The target is a glutaredoxin family protein from Actinomycetota.

Target sequence: MTDVRITLLGKPGCHLCDDARAVVERVAADLDVPWDERDVTASEDDLREYGDQIPVTFLNGVRHDFWRVDEARLRAAIGRLRG

Starting nanobody binder, numbered sequentially: EVQLVESGGGVVQPGRSLRLSCAASGFILRYGGASWVRQAPGKGLEWIGDIFFDGYTDYNPSLKSLVTISRDDSTNTLYLQMNSLRAEDTAIYYCAKEIKRDDEIVELWGKGTLVTVSS

Predicted complex (target, then binder):
């Protein structure tokens, strides 16, 4: 069984990020999966690569989704990683 | 210019298969969700299915056995494969794409491609 971690890349004042966070929080709590949020402006590389595309959701460092997070899709992707 | 252009429509016999294309320009198709939708004569819009960044597809349950959505990231093109076509599949087929502008998501549509299933 592979441990799964969710990372949400966003920034303060972003309402799409607020919406994504709500979904991530709910799924993470329900599935007992650790998660964290990072500010895209805190990294030059992240800002260059993703600044116009936030929020970005990662599973174990691999891009999962952009802009919105669909609960069913997130749950399914976590399930596939856990095996 | 930001646009979607459908192609591949035409007249096809019942029971045959057809693949539609949707070429995207001015943005990266893979980011965000993309969809196929159709409108039969005199009917409302009918959702066919979605494809997302990771390749996950979600289909209208009534069509899922007949259609497949795929995406070629190298050509920035969305596809709709339709099998076992029936007269009721006669419709204008549209691709639709969510794009991000600032902190909002807006929806872009193609002009559609007509598929006529006729014996």
């Amino acid at each position: 069984m592979t441990d799964v971690r969710i990372t949400l890349l966003g920034k303060p004042g972003c309402h799409l990020c607020d919406d994504a966070r709500a979904v991530v929080e709910r799924v993470a709590a329900d599935l007992d999966v650790p998660w964290d949020e990072r500010d895209v402006t805190a990294s030059e590389d992240d800002l260059r690569e993703y600044g116009d595309q936030i929020p970005v959701t990662f599973l174990n460092g691999v891009r999962h989704d952009f802009w919105r997070v669909d609960e069913a899709r997130l749950r399914a992707a976590i399930g596939r990683l856990r095996g | 210019e930001v646009q979607l252009v459908e192609s591949g429509g035409g007249v096809v016999q019942p029971g045959r298969s057809l693949r539609l294309s949707c070429a995207a320009s001015g943005f990266i198709l893979r980011y965000g969700g993309a969809s196929w939708v159709r409108q039969a004569p005199g009917k409302g819009l009918e959702w066919i299915g979605d494809i997302f960044f990771d390749g996950y597809t979600d289909y209208n349950p009534s069509l899922k056995s007949l259609v497949t959505i795929s995406r070629d990231d190298s050509t920035n093109t969305l596809y709709l494969q339709m099998n076992s076509l029936r007269a009721e599949d006669t419709a204008i087929y549209y691709c639709a794409k969510e794009i991000k502008r600032d902190d909002e998501i807006v929806e872009l549509w193609g002009k559609g491609t007509l598929v006529t299933v006729s014996s």

All structures and binding outcomes here are predictions from modelled complexes, not measurements.

## Binder position 33

Does glycine 33 to arginine leave the binder's affinity intact?

Result: Predicted affinity actually increases, and this variant becomes the current lead. The CDR1 glycine has no stable target contact, while arginine sits near the target's Arg68. Like charges normally repel, so the contacts do not explain the gain.

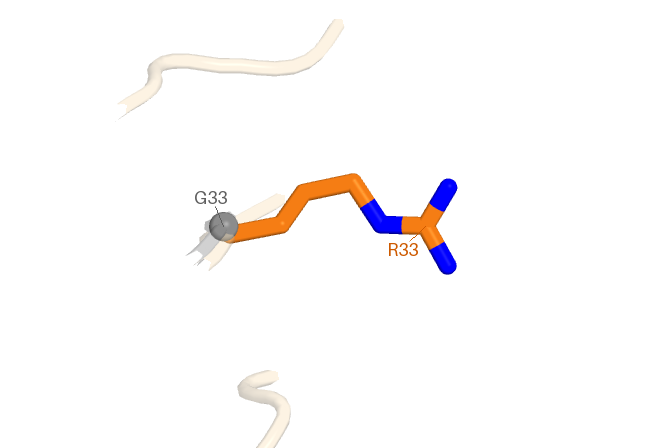
Glycine 33 to arginine, with the old residue gray and the new orange; target residues, blue in other close-ups, are too distant to appear. Throughout, dashed lines are the polar contacts of just the one model drawn; the text counts only contacts that most of the models share.

## Binder position 52

Does the phenylalanine 52 to glutamate variant bind more tightly or more loosely than the current lead?

Result: Far more loosely, the prediction says. The CDR2 ring rests against the target's Arg73. Glutamate could in principle pair with that arginine, but the variant has no reliable modelled placement, leaving the cause unclear.

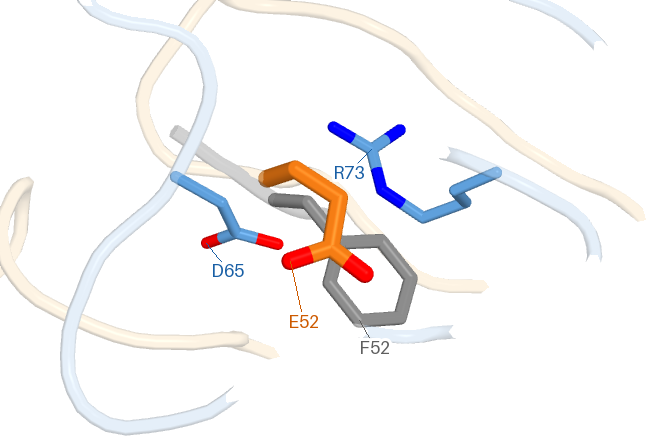
Phenylalanine 52 to glutamate, with target Asp65 and Arg73.

## Binder position 54

Does aspartate 54 to leucine help, hurt or make no difference?

Result: It hurts predicted binding. This CDR2 aspartate forms a salt bridge with the target's Arg73, whereas leucine only grazes target Arg63 and His64. Losing a negative charge beside this basic patch probably explains the cost.

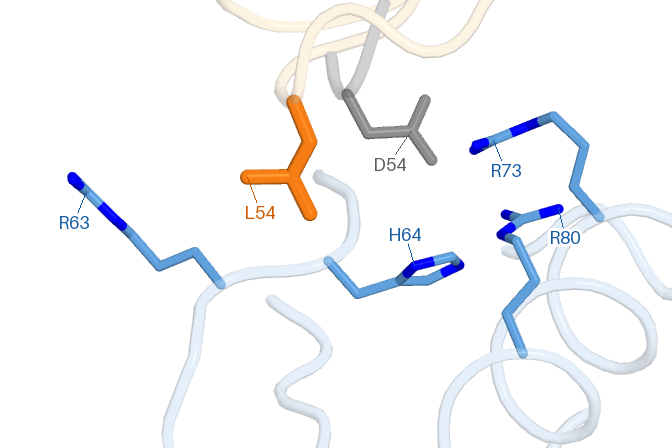
Aspartate 54 to leucine, with target Arg63, His64, Arg73 and Arg80.

## Binder position 105

Would isoleucine 105 to glutamine hurt the binder's grip?

Result: Yes, it is expected to weaken binding greatly. In CDR3, isoleucine nestles against the target's Leu16, Trp67 and Arg68. Glutamine yields no trustworthy complex, suggesting that a polar amide suits this largely greasy surface poorly.

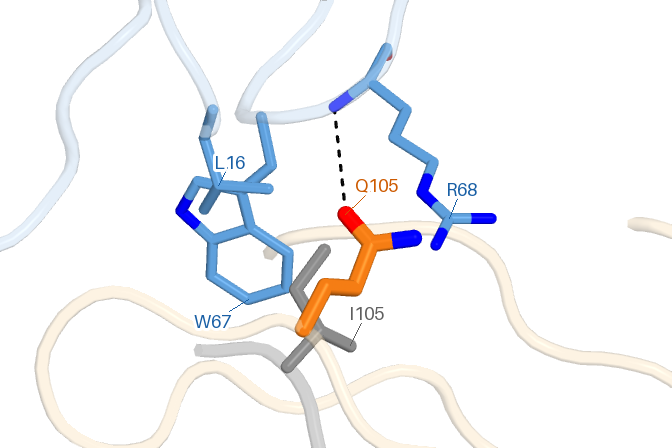
Isoleucine 105 to glutamine, with target Leu16, Trp67 and Arg68.

## Binder position 53

Does the phenylalanine 53 to arginine variant retain less affinity than the current lead?

Result: Yes, far less, as computed. The CDR2 ring lies against the target's Arg63 and Phe66. With arginine the binding geometry is uncertain; it plausibly sacrifices aromatic packing while bringing positive charges together.

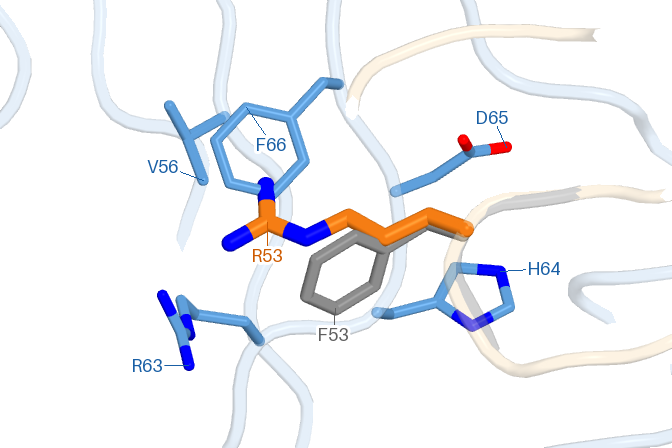
Phenylalanine 53 to arginine, overlaid on the current lead's pose, with target Arg63, His64 and Phe66.

## Binder position 100

What does lysine 100 to methionine do to affinity?

Result: It lowers predicted affinity. This CDR3 lysine presses against the target's Leu16 and Trp67 and hydrogen-bonds to the backbone of target Asp52 and Ile54. Methionine keeps the packing but loses the bonds, suggesting that lysine's charged tip matters.

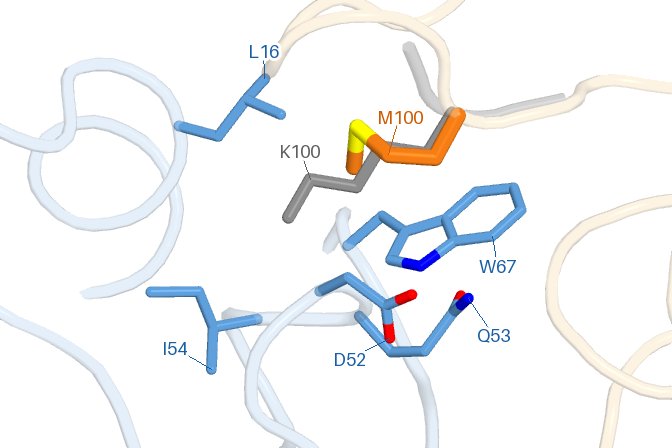
Lysine 100 to methionine, with target Leu16, Asp52, Ile54 and Trp67.

## Binder position 53 again

Does phenylalanine 53 to histidine leave affinity intact?

Result: No, predicted affinity drops sharply. Phenylalanine's fit against target Arg63 and Phe66 gives way to an unsettled complex. Histidine is aromatic but smaller and more polar, so this spot seems to need a hydrophobic ring.

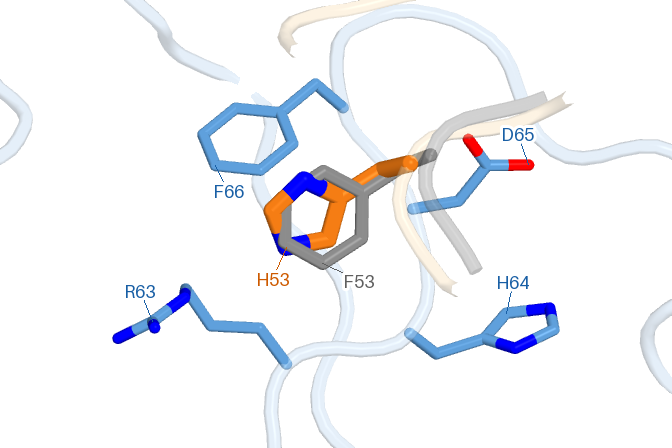
Phenylalanine 53 to histidine, with target Arg63 through Phe66.

## Binder position 52 again

Does the phenylalanine 52 to glycine variant bind more tightly or more loosely?

Result: More tightly in the model, so it becomes the current lead, keeping Arg33. Glycine scarcely reaches the target's Arg73, where the ring used to rest. That arginine loses its contacts with binder Asp54 and Tyr56, but gains a salt bridge and a backbone hydrogen bond with binder Asp50. Binder Arg33 also pairs with target Asp70. Removing bulk may let the charged groups find better partners.

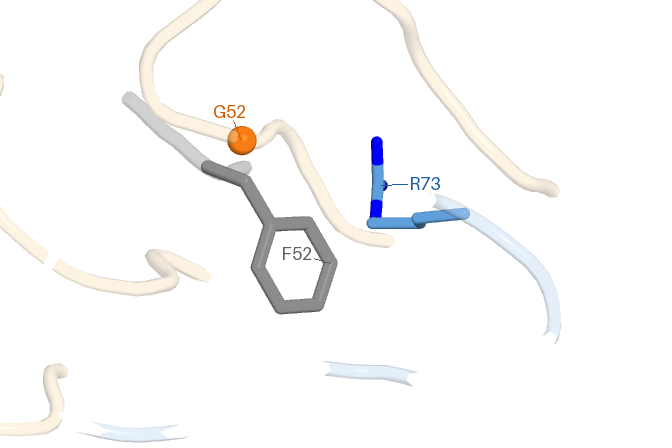
Phenylalanine 52 to glycine, with target Arg73.

## Binder position 103

Is aspartate 103 to threonine helpful, harmful or neutral?

Result: Harmful to predicted binding. The CDR3 aspartate sits against target Cys14 and His15 and hydrogen-bonds to the backbone of His15 and Leu16. Threonine has just a backbone hydrogen bond with His15, to which binder Glu104 now also bonds. These target residues begin a helix, a site that generally favors the negative charge threonine lacks.

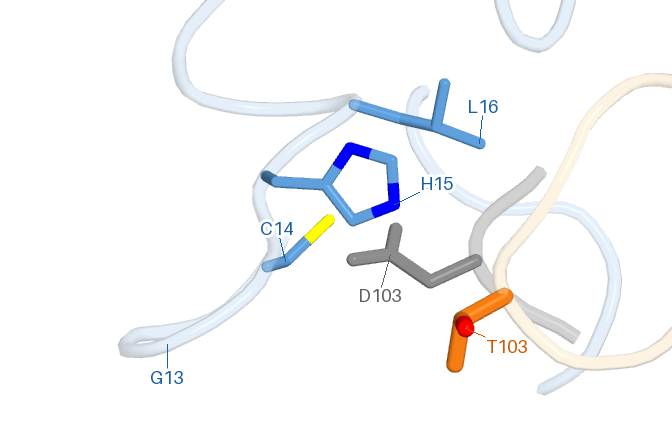
Aspartate 103 to threonine, with target Gly13 through Leu16.

## Binder position 54 again

Would aspartate 54 to isoleucine hurt the binder's grip?

Result: Yes, modelled binding weakens. In the current lead, aspartate's salt bridge is with the target's Arg80. Isoleucine trades it for packing against target His64. As with leucine, a hydrophobic side chain apparently cannot replace the charge pair.

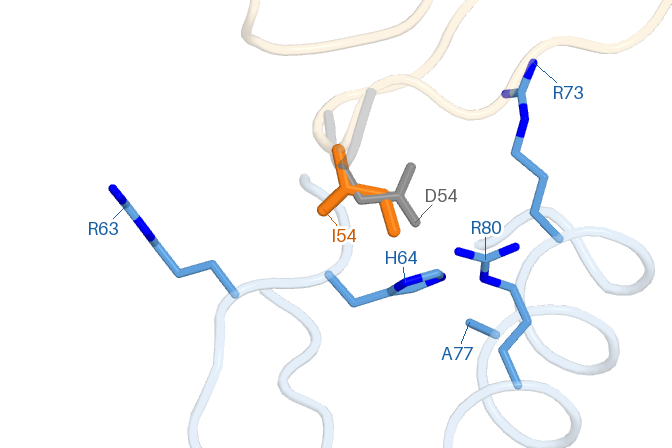
Aspartate 54 to isoleucine, with target His64, Arg73 and Arg80.

## Binder position 32

Does the glycine 32 to tyrosine variant retain less affinity than the current lead?

Result: Yes, it is predicted to retain much less. This CDR1 glycine brushes the target's Phe66 and Trp67, and with tyrosine no dependable arrangement emerges. The ring may lack room, or the loop may need glycine's flexibility.

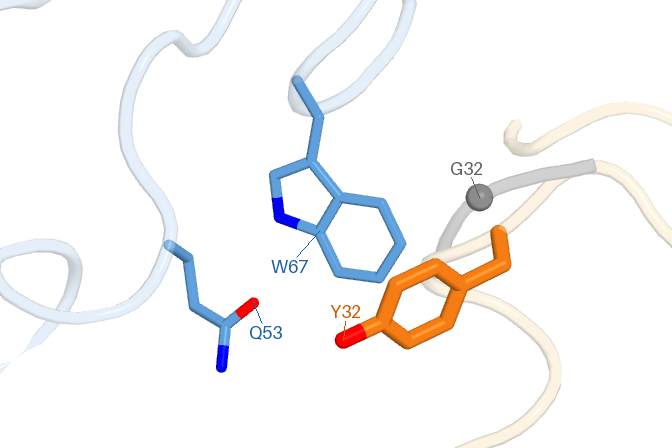
Glycine 32 to tyrosine, overlaid on the current lead's pose, with target Gln53 and Trp67.

## Binder position 103 again

What does aspartate 103 to glutamate do to affinity?

Result: Nothing meaningful; predicted affinity holds steady, and the current lead keeps aspartate. Glutamate loses the hydrogen bonds to the target's His15 and Leu16 backbone and only skims Cys14 and Leu16. Read alongside threonine, this suggests that charge matters more here than the exact bonds.

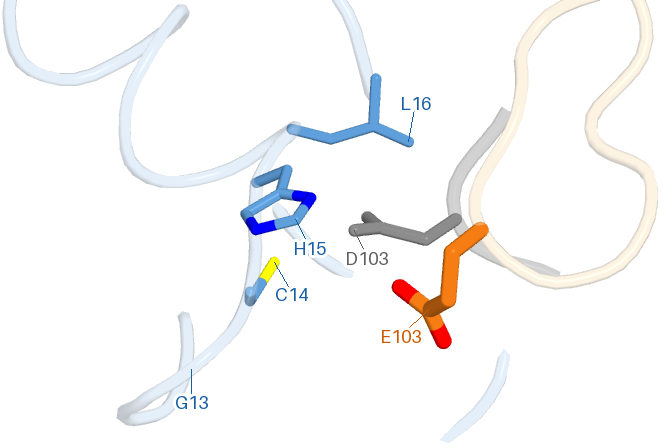
Aspartate 103 to glutamate, with target Gly13 through Leu16.

## Binder position 105 again

Does isoleucine 105 to leucine leave affinity intact?

Result: Computed affinity actually rises, and Leu105 joins Arg33 and Gly52 in the current lead. Both isomers contact the target's Leu16, Trp67 and Arg68, but binder Glu98 now also leans on Arg68. Moving the side chain's branch point outward may improve the fit while preserving its hydrophobic character.

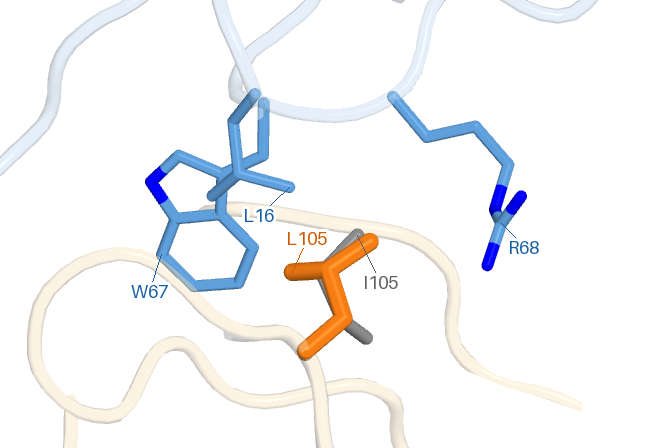
Isoleucine 105 to leucine, with target Leu16, Trp67 and Arg68.

## Binder position 100 again

Does the lysine 100 to isoleucine variant bind more tightly or more loosely?

Result: Much more loosely, by prediction. Isoleucine still meets target Trp67 but loses Leu16 and the backbone bonds to Asp52 and Ile54. Packing also disappears between binder Glu98 and target Arg68, and between binder Asp103 and target Cys14. Binder Arg30 no longer sits near the like-charged target Arg63, but any relief seems too small to compensate.

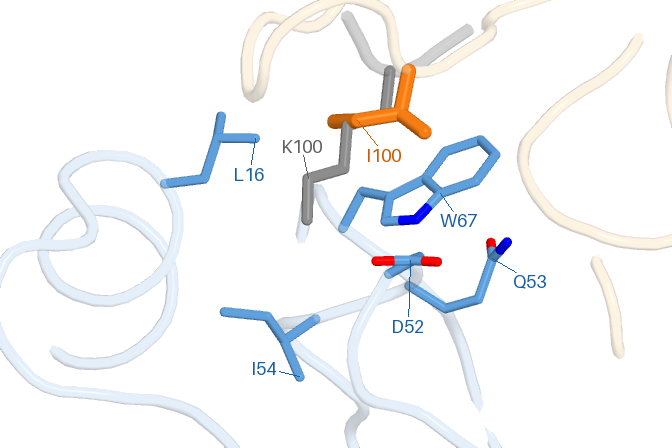
Lysine 100 to isoleucine, with target Leu16, Asp52, Ile54 and Trp67.

## Back to binder position 105

How would you rate leucine 105 to proline: helps, hurts or neutral?

Result: It hurts predicted binding severely. Leucine covers the target's Leu16, Trp67 and Arg68, whereas the proline variant cannot be placed with confidence. Proline reaches less far and constrains the backbone, which may distort CDR3.

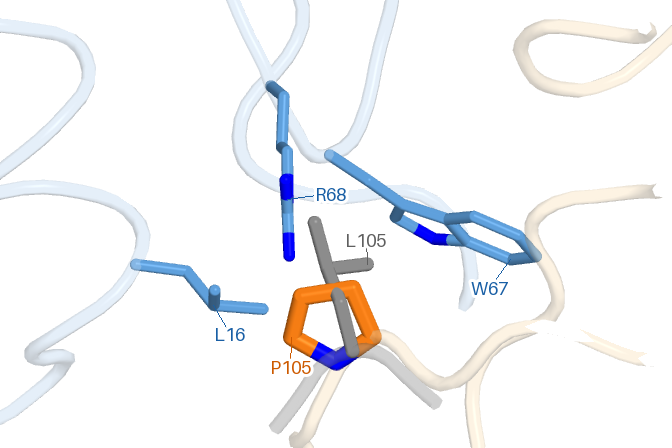
Leucine 105 to proline, with target Leu16, Trp67 and Arg68.

## Back to binder position 100

Would lysine 100 to leucine hurt the binder's grip?

Result: Yes, binding is expected to weaken. Of lysine's target partners, leucine keeps only Trp67. Binder Glu98 stops packing against target Arg68, and binder Asp103 loses its contact with target Cys14 and its bond to the His15 backbone. All three replacements lack lysine's amino group, the likely shared problem.

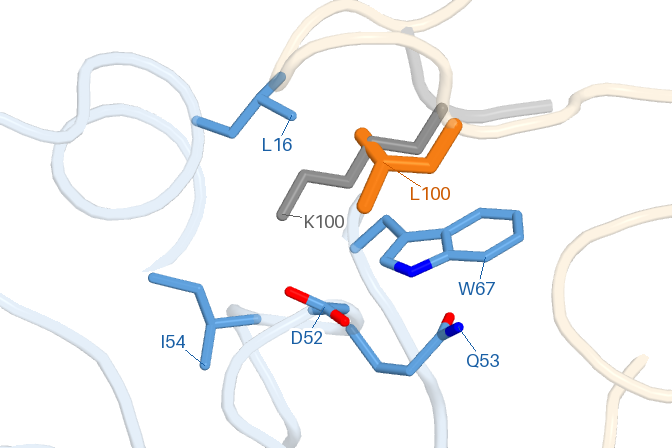
Lysine 100 to leucine, with target Leu16, Asp52, Ile54 and Trp67.

## Binder position 98

Does the glutamate 98 to leucine variant retain less affinity than the current lead?

Result: Yes, far less in the prediction. This CDR3 glutamate lies against target Arg68 and forms a salt bridge with it, while leucine only grazes Trp67 and Arg68. Binder Asp50, Phe53 and Asp103 also lose contacts, and binder Arg33 ends up near the like-charged target Arg73. The salt bridge may therefore help position the wider interface.

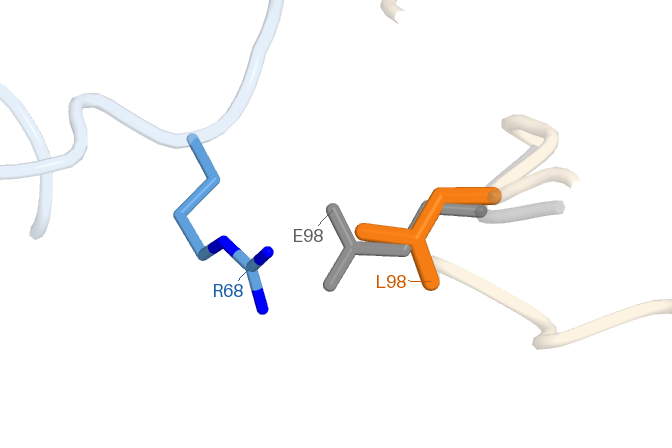
Glutamate 98 to leucine, with target Arg68.

## What this target wants

The best design combines glycine 33 to arginine, phenylalanine 52 to glycine and isoleucine 105 to leucine. It is predicted to bind far better than the start, with moderate confidence in its modelled interface.

Final sequence: EVQLVESGGGVVQPGRSLRLSCAASGFILRYGRASWVRQAPGKGLEWIGDIGFDGYTDYNPSLKSLVTISRDDSTNTLYLQMNSLRAEDTAIYYCAKEIKRDDELVELWGKGTLVTVSS

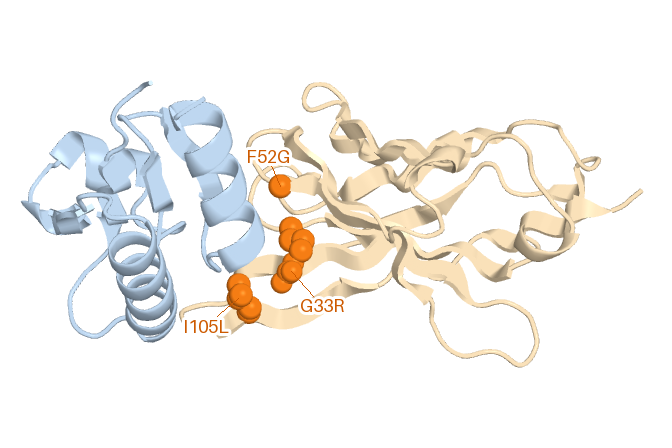
The final complex, target pale blue and binder pale orange, with substituted side chains as orange spheres.

The predictions favor acidic binder residues facing the target's arginines: Glu98 for Arg68, Asp54 for Arg80, and Asp50 and Asp58, neither varied here, for Arg73. They also favor an acid at binder position 103, beside the start of a target helix, and lysine at 100, which combines packing with hydrogen bonds to the target backbone.

For hydrophobic contact, they favor binder Phe53 against target Arg63, His64 and Phe66, and binder Leu105 against target Leu16, Trp67 and Arg68. Binder Tyr31, also never varied, adds packing on target Gln53, Phe66 and Trp67. Glycine is preferred at binder positions 32 and 52, and arginine at 33, although its benefit remains unexplained.

The predictions argue against trading the binder's charged anchors for hydrophobic residues, or placing polar side chains at 53 or 105, glutamate at 52, a bulky ring at 32 or proline at 105.